Shaping a minibinder against an Xre/MbcA/ParS-like antitoxin domain

The binder covered a mostly helical surface of the Antitoxin Xre/MbcA/ParS-like toxin-binding domain-containing protein from Betaproteobacteria, where a nonpolar strip ran between charged side chains. All structures and binding effects described here were computed, and none was tested by experiment.

Target: MMHEDTSFAELADQLAVLKRRQKELGLAALAHICRSDEVLAGRLRDAFGLDDEKAAEWLAQTGLAANASPIELLAGGRRDEVYNLLVSIAHGFGA

Starting binder, 89 residues: LGNFSIKQLAILFTVLYRLVMSQANAPRPFRRRLLDAYFEAYRAFMRAKRTGSAEDKAEVARLIGEAIRASGVKEAEREFDEQVRRLQQ

Folding the sequences together gives this model.
Amino acid sequence: MMHEDTSFAELADQLAVLKRRQKELGLAALAHICRSDEVLAGRLRDAFGLDDEKAAEWLAQTGLAANASPIELLAGGRRDEVYNLLVSIAHGFGA
Amino acid sequence: LGNFSIKQLAILFTVLYRLVMSQANAPRPFRRRLLDAYFEAYRAFMRAKRTGSAEDKAEVARLIGEAIRASGVKEAEREFDEQVRRLQQ
Repeated sequence: MMHEDTSFAELADQLAVLKRRQKELGLAALAHICRSDEVLAGRLRDAFGLDDEKAAEWLAQTGLAANASPIELLAGGRRDEVYNLLVSIAHGFGA
Repeated sequence: LGNFSIKQLAILFTVLYRLVMSQANAPRPFRRRLLDAYFEAYRAFMRAKRTGSAEDKAEVARLIGEAIRASGVKEAEREFDEQVRRLQQ
């Protein structure tokens, strides 16, 4: 049913809703980290500076190469892998 | 440590980056100390890029060298020393 009446305009609207929710999740994750994990919060600030929107976007970003967002890695107890990702981001920004 | 350009400091910083990545499976206390030193050097590098001052550039080189020597990883120490020698020619 959706395929016969669905336009690209309607698909784009649906995608916009999902993007807003993803951003909300990233901001919530960032707030949680800032309250509960001072070390990780510091490393996020090192990598992203004062750009909280970029940090939040990254935390919720699903990557095919990693198969998991940083939020999902943290939920699985894979904190050290998130640190390694941050080293790579910082190196790419600095070098 | 001498007068390094930002480009030369990036070369030295890459030695530290490779060290950090090579130690991904090291014991947690060691890896945490190395990561702390890495990000301290990174912050100094970004400051030196912003200010361009000789003092800030010298601090980057010092922090990179200090992190590498504190690691005790001889291959990284040798690589750092070799790069310093080559860049000072």

The target's L86, V87 and A90 formed the strip, with Y83 and D80 toward one end, H91 and G94 toward the other, and R43 and D46 alongside. The binder faced it with its first two helices. Each round altered the best design so far, called the template.

Round 1. D36T replaced a binder aspartate that formed a salt bridge with the target's R43. The predicted effect was negative, and the variant could not be placed reliably on the target. Threonine has no charge to offer arginine, so the lost ion pair was the likely cause.

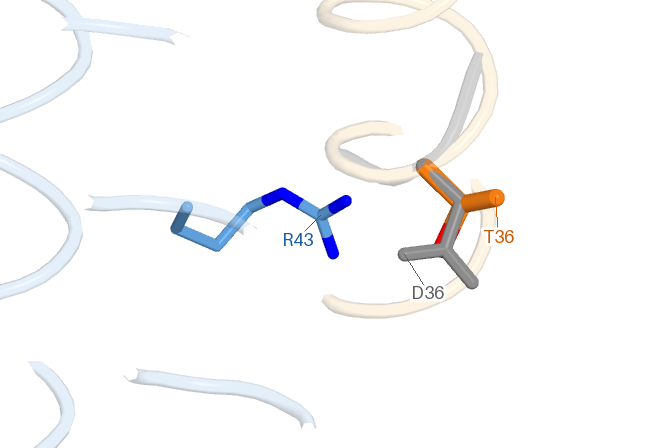
D36T beside target R43, overlaid on the template's pose, with the old side chain gray, the new one orange and target residues blue. These views use one predicted model apiece and draw its polar contacts as dashes; the discussion ignores those that don't recur across predictions.

Round 2. Y42F removed the hydroxyl from a binder ring lying against target D46 and A90. Predicted affinity decreased, with no dependable binding mode. The tyrosine had shown no hydrogen bond to the target, so its contacts did not explain the loss.

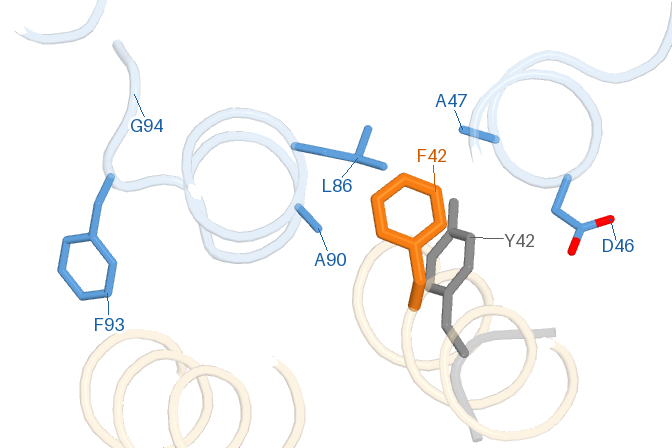
Y42F among target D46, A90 and G94.

Round 3. M21I, Y38Q and F39W came together. Binder M21 and Y38 both rested on target V87, Y38 also hydrogen-bonded to the backbone of V87 and H91, and binder F39 spanned target R43, D46, L86, V87 and A90. The modelled interaction got weaker and its geometry uncertain. Reshaping so much of the cover over V87 may have spoiled the fit, though no change could be singled out.

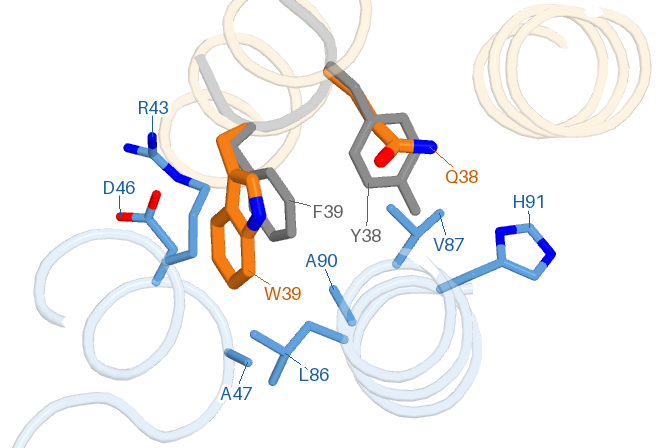
F39W and Y38Q overlaid on the template's pose, near target R43, D46, V87 and H91.

Round 4. F13W, A24Y and K49D altered the binder's rim, where F13 grazed target H91, A24 grazed N84, and K49 brushed F93 and G94. The set was predicted to be damaging, and the complex was poorly defined. Added bulk or the reversed charge could have been responsible, but such light contacts gave little guidance.

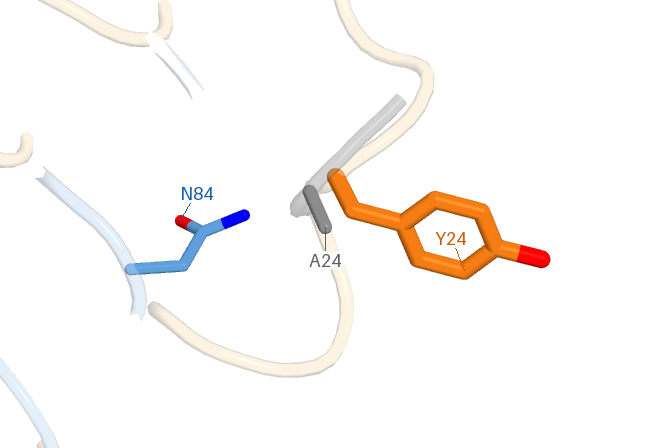
A24Y overlaid on the template's pose, beside target N84.

Round 5. R28D, Y42L and F45T changed the binder's salt-bridge partner for target D80, its ring over D46 and A90, and its ring against G94. Predicted affinity fell, and no trustworthy pose emerged. An aspartate facing D80 would invite repulsion, and the smaller side chains would cover less surface; either could have contributed.

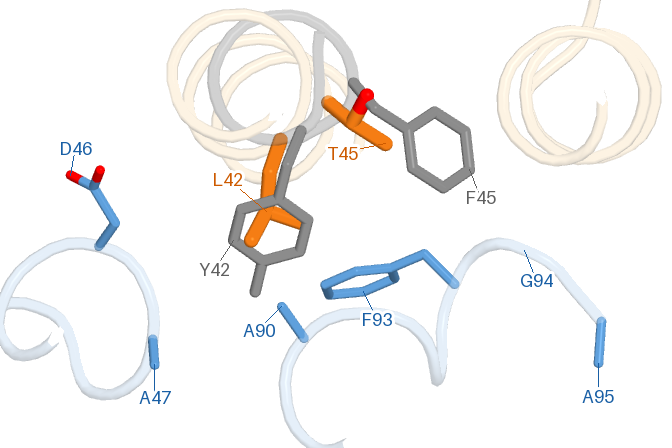
Y42L and F45T near target D46, A90 and G94.

Round 6. F39A cut back to a methyl group the binder ring that touched target R43, D46, L86, V87 and A90. The predicted effect was negative, leaving the binder's placement unresolved. Alanine presumably left a hollow in the middle of the interface.

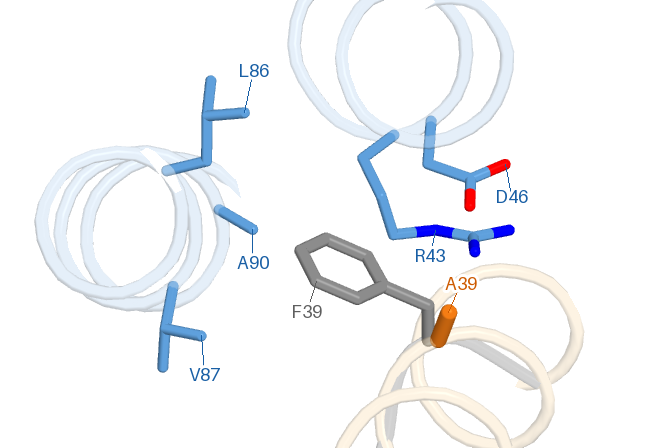
F39A overlaid on the template's pose, facing target R43, D46, L86, V87 and A90.

Round 7. Q8E, R28S and Y42F were combined. Binder Q8 had no lasting target contact, R28 paired with target D80, and Y42 lay over D46 and A90. The modelled interaction weakened, without a reliable arrangement of the chains. Y42F had already been unfavorable in this template, so the lost salt bridge could not be blamed separately.

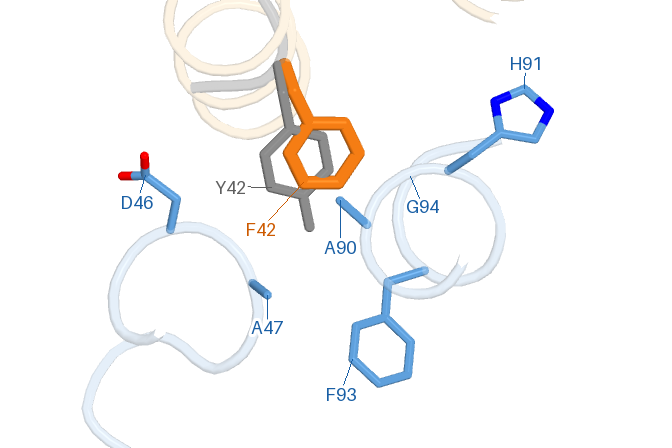
Y42F overlaid on the template's pose, near target D46, A90 and G94.

Round 8. R28S, Y42K and E59Y replaced the same two interface residues and a glutamate on the binder's third helix that had no regular target contact. This combination was predicted to be damaging, and its pose was uncertain. Lysine might have paired with target D46, but would probably have made a poor cover for nonpolar A90.

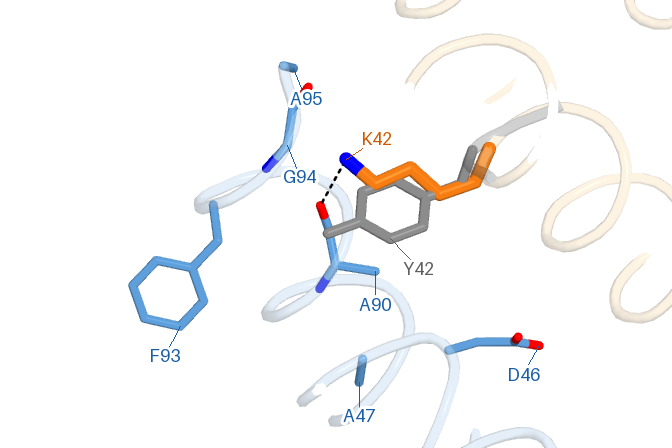
Y42K near target D46, A90 and G94.

Round 9. L35V shortened a binder side chain that leaned on target Y83. Predicted affinity increased greatly, and the variant became the template. Valine kept Y83 and also met V87, while binder T14 and Y38 gained hydrogen bonds to target H91 and Y38 lost its bond to the V87 backbone. The different shape seemed to let the helices settle better across the strip.

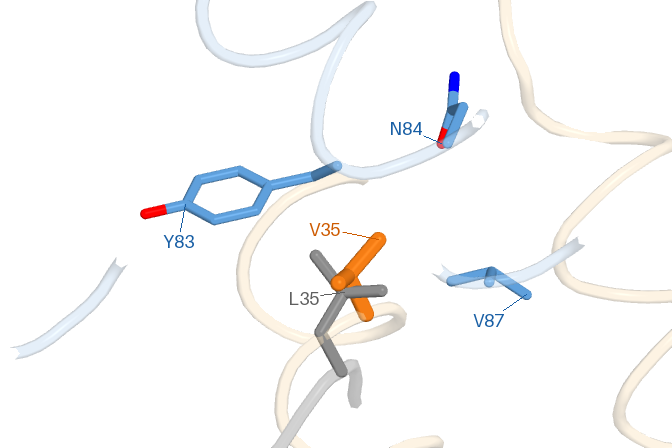
L35V beside target Y83, N84 and V87.

Round 10. Y17F, R31Q and V35F altered a binder ring against target V87 and H91, an arginine now paired with target D80, and the valine touching Y83 and V87. The predicted effect was strongly negative, with no credible docking. Losing the ion pair or placing a wholly nonpolar ring near target D80 and N84 might have hurt, but the changes were not separated.

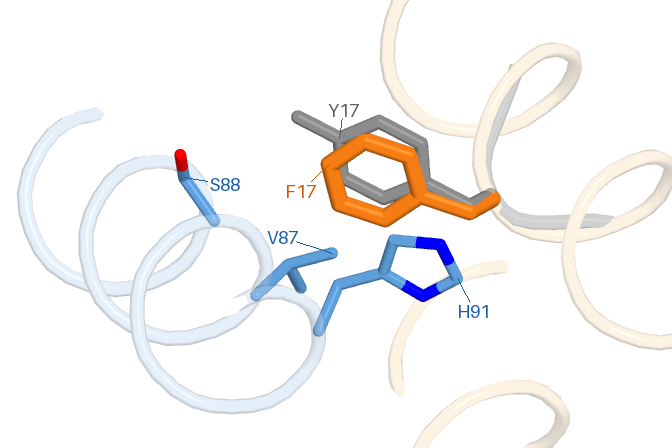
Y17F overlaid on the template's pose, near target V87, S88 and H91.

Round 11. Y17F, F30L and Y42F were made together. Binder Y17 touched target V87 and H91, F30 had no persistent contact, and Y42 now touched A90. The modelled interaction got stronger, and all three were carried forward. F17 kept its partners, L30 stayed clear of the target, F42 added G94, and binder F13 and Y38 closed against H91. Tighter nonpolar packing was a plausible reason, although no single change could take the credit. Y42F, unfavorable alone in the starting binder, was acceptable in this company.

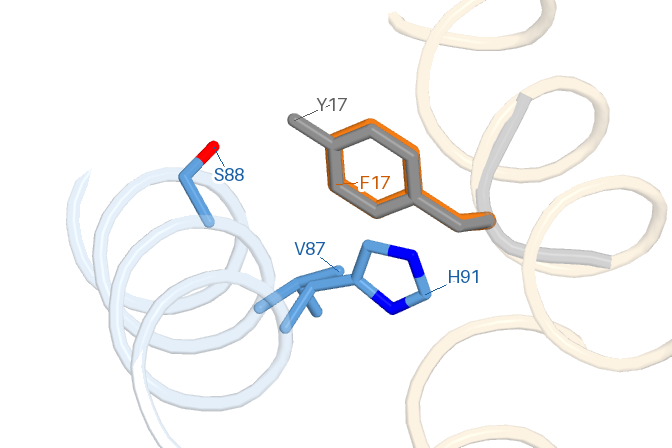
Y17F against target V87, S88 and H91.

Round 12. F17L, M21W and F45Q replaced the binder's ring on target V87 and H91, its methionine on V87, and a ring skimming G94 and A95. Predicted affinity decreased sharply, and the pose became unreliable. Two rings had gone and a larger one had arrived near V87, so both gaps and crowding were possible.

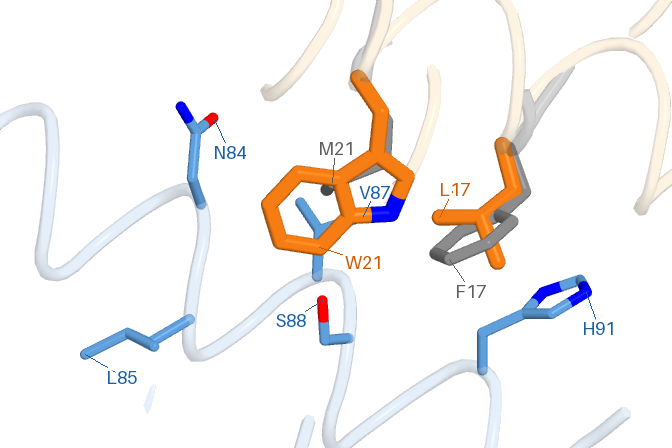
M21W and F17L overlaid on the template's pose, near target N84, V87 and H91.

Round 13. V35Y enlarged the binder valine that touched target Y83 and V87. It was predicted to be tolerated, with essentially no change, and the template kept valine. Tyrosine lay along target D80, Y83, N84 and V87, hydrogen-bonding to N84 and the D80 backbone. Binder Y38 lost its packing against H91 and F39 its contact with A90, which may have cancelled the gains.

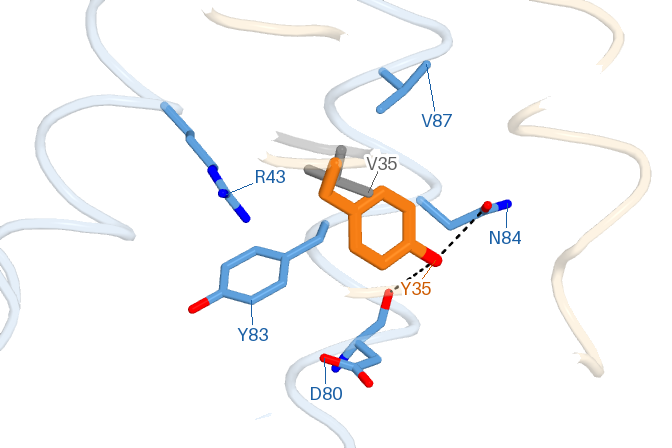
V35Y among target D80, Y83, N84 and V87.

Round 14. D36T, F39W and M46R changed the binder's partner for target R43, its central ring, and a methionine just reaching target G94. The modelled interaction got much weaker. W39 kept the old ring's partners and binder R46 formed a salt bridge with target D46, but T36 no longer held target R43, and binder V20 and V35 came away from V87. The new ion pair apparently could not make up for those losses.

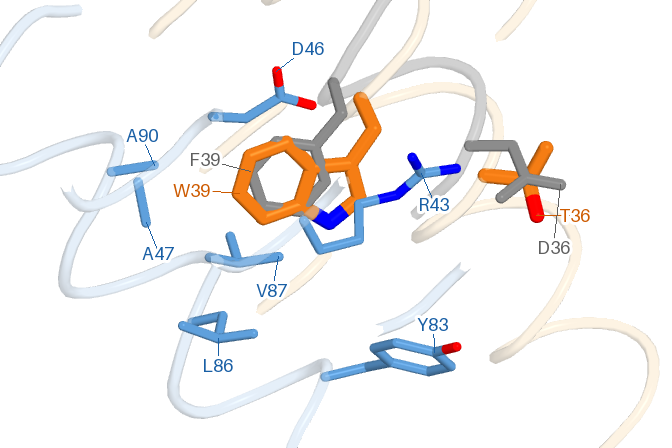
F39W and D36T near target R43, D46, L86 and V87.

Round 15. R33A, V35Y and A41V joined a change at the valine on target Y83 and V87 with two at binder positions lacking stable target contacts. The set was predicted to be advantageous and became the template. Y35 made the same contacts as in round 13, while binder R28 lost its salt bridge to target D80. Since tyrosine alone had been neutral, A33, V41 or both probably helped indirectly, perhaps through the binder's own helix, as neither engaged the target.

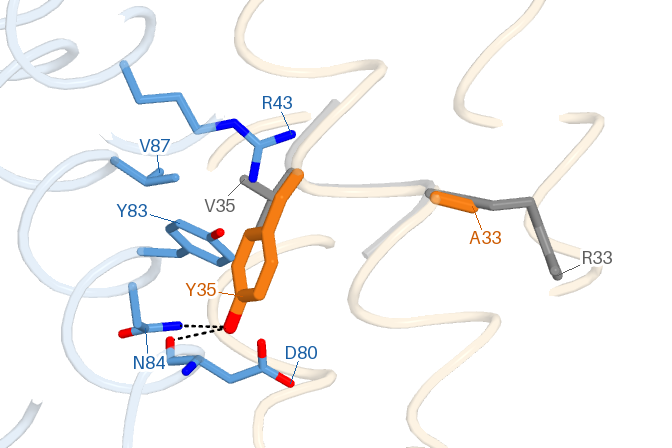
V35Y and R33A, with target R43, D80, Y83, N84 and V87.

Round 16. Y35Q, D36S and F42L replaced the binder's hydrogen-bonding ring near target D80 and N84, its partner for target R43, and its ring over D46, A90 and G94. The predicted effect was severely negative, and no convincing complex formed. Aromatic cover and an ion pair were removed at once, so the cost could not be apportioned.

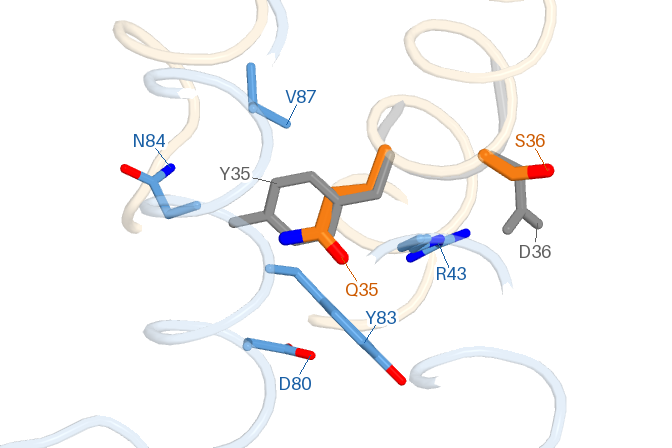
Y35Q and D36S overlaid on the template's pose, near target R43, D80, Y83 and N84.

Round 17. Y35W exchanged the binder tyrosine that lay along target D80, Y83, N84 and V87. Predicted affinity dropped steeply, leaving the binding mode in doubt. The broader indole probably fitted poorly and could not reproduce the hydroxyl's hydrogen bonds. Valine had managed without those bonds, but it needed far less room.

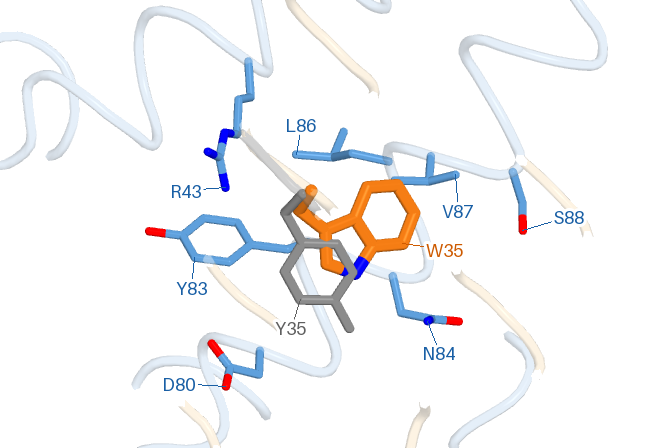
Y35W overlaid on the template's pose, among target D80, Y83, N84 and V87.

Round 18. F45Q put a polar side chain in place of the binder ring resting on target A95. The change was predicted to be highly damaging, and the binder had no well-defined placement. That small contact hardly explained so large an effect; the ring may also have supported its neighbors in the binder.

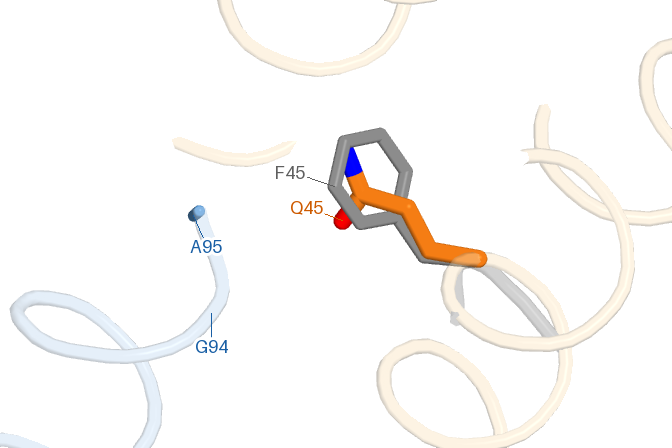
F45Q overlaid on the template's pose, beside target G94 and A95.

Round 19. F17Y restored the hydroxyl to the binder ring against target V87, S88 and H91. The modelled interaction became far weaker, with an uncertain pose. Earlier templates had accommodated tyrosine, so the interface had perhaps since closed around phenylalanine, leaving no suitable place for a polar tip.

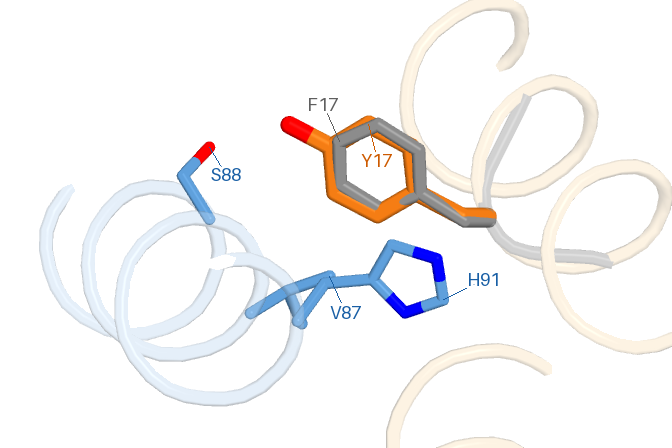
F17Y overlaid on the template's pose, near target V87, S88 and H91.

The best design was the template from round 15, carrying Y17F, F30L, R33A, L35Y, A41V and Y42F relative to the start. Its predicted binding was far better than the starting binder's, and its interface was modelled with confidence.

Final binder: LGNFSIKQLAILFTVLFRLVMSQANAPRPLRRALYDAYFEVFRAFMRAKRTGSAEDKAEVARLIGEAIRASGVKEAEREFDEQVRRLQQ

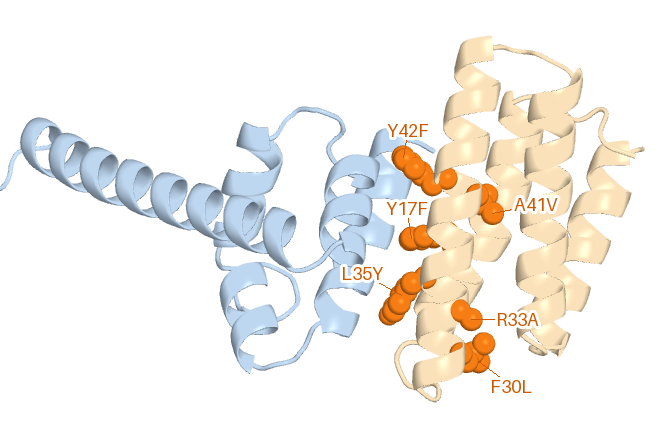
The final complex, with the target pale blue, the binder pale orange and side chains that differ from the start as orange spheres.

For this target, the predictions favor close nonpolar cover over V87 and its neighbors, edged with polar partners. Binder F17, V20, M21 and Y38 surrounded target V87, and F39 bridged from there to target R43 and D46. Single changes supported a ring at binder position 39 and phenylalanine at 17 and 45. Position 42 fared best with an aromatic residue over target A90, the choice of ring depending on context. Position 35 suited either a compact valine or a tyrosine hydrogen-bonded to target N84 and the D80 backbone.

Around that core, the models favor an acidic binder residue at 36 for target R43. The best design also set binder R31 and R32 against target D80, binder R43 against target D46, and the hydroxyls of binder T14 and Y38 against target H91, though none of these was varied alone. The predictions argue against tryptophan at 35, threonine at 36, alanine at 39, glutamine at 45 and, in the final setting, tyrosine at 17. They also caution against judging a change by its new contacts alone, since gains at one spot could come with losses elsewhere on the strip.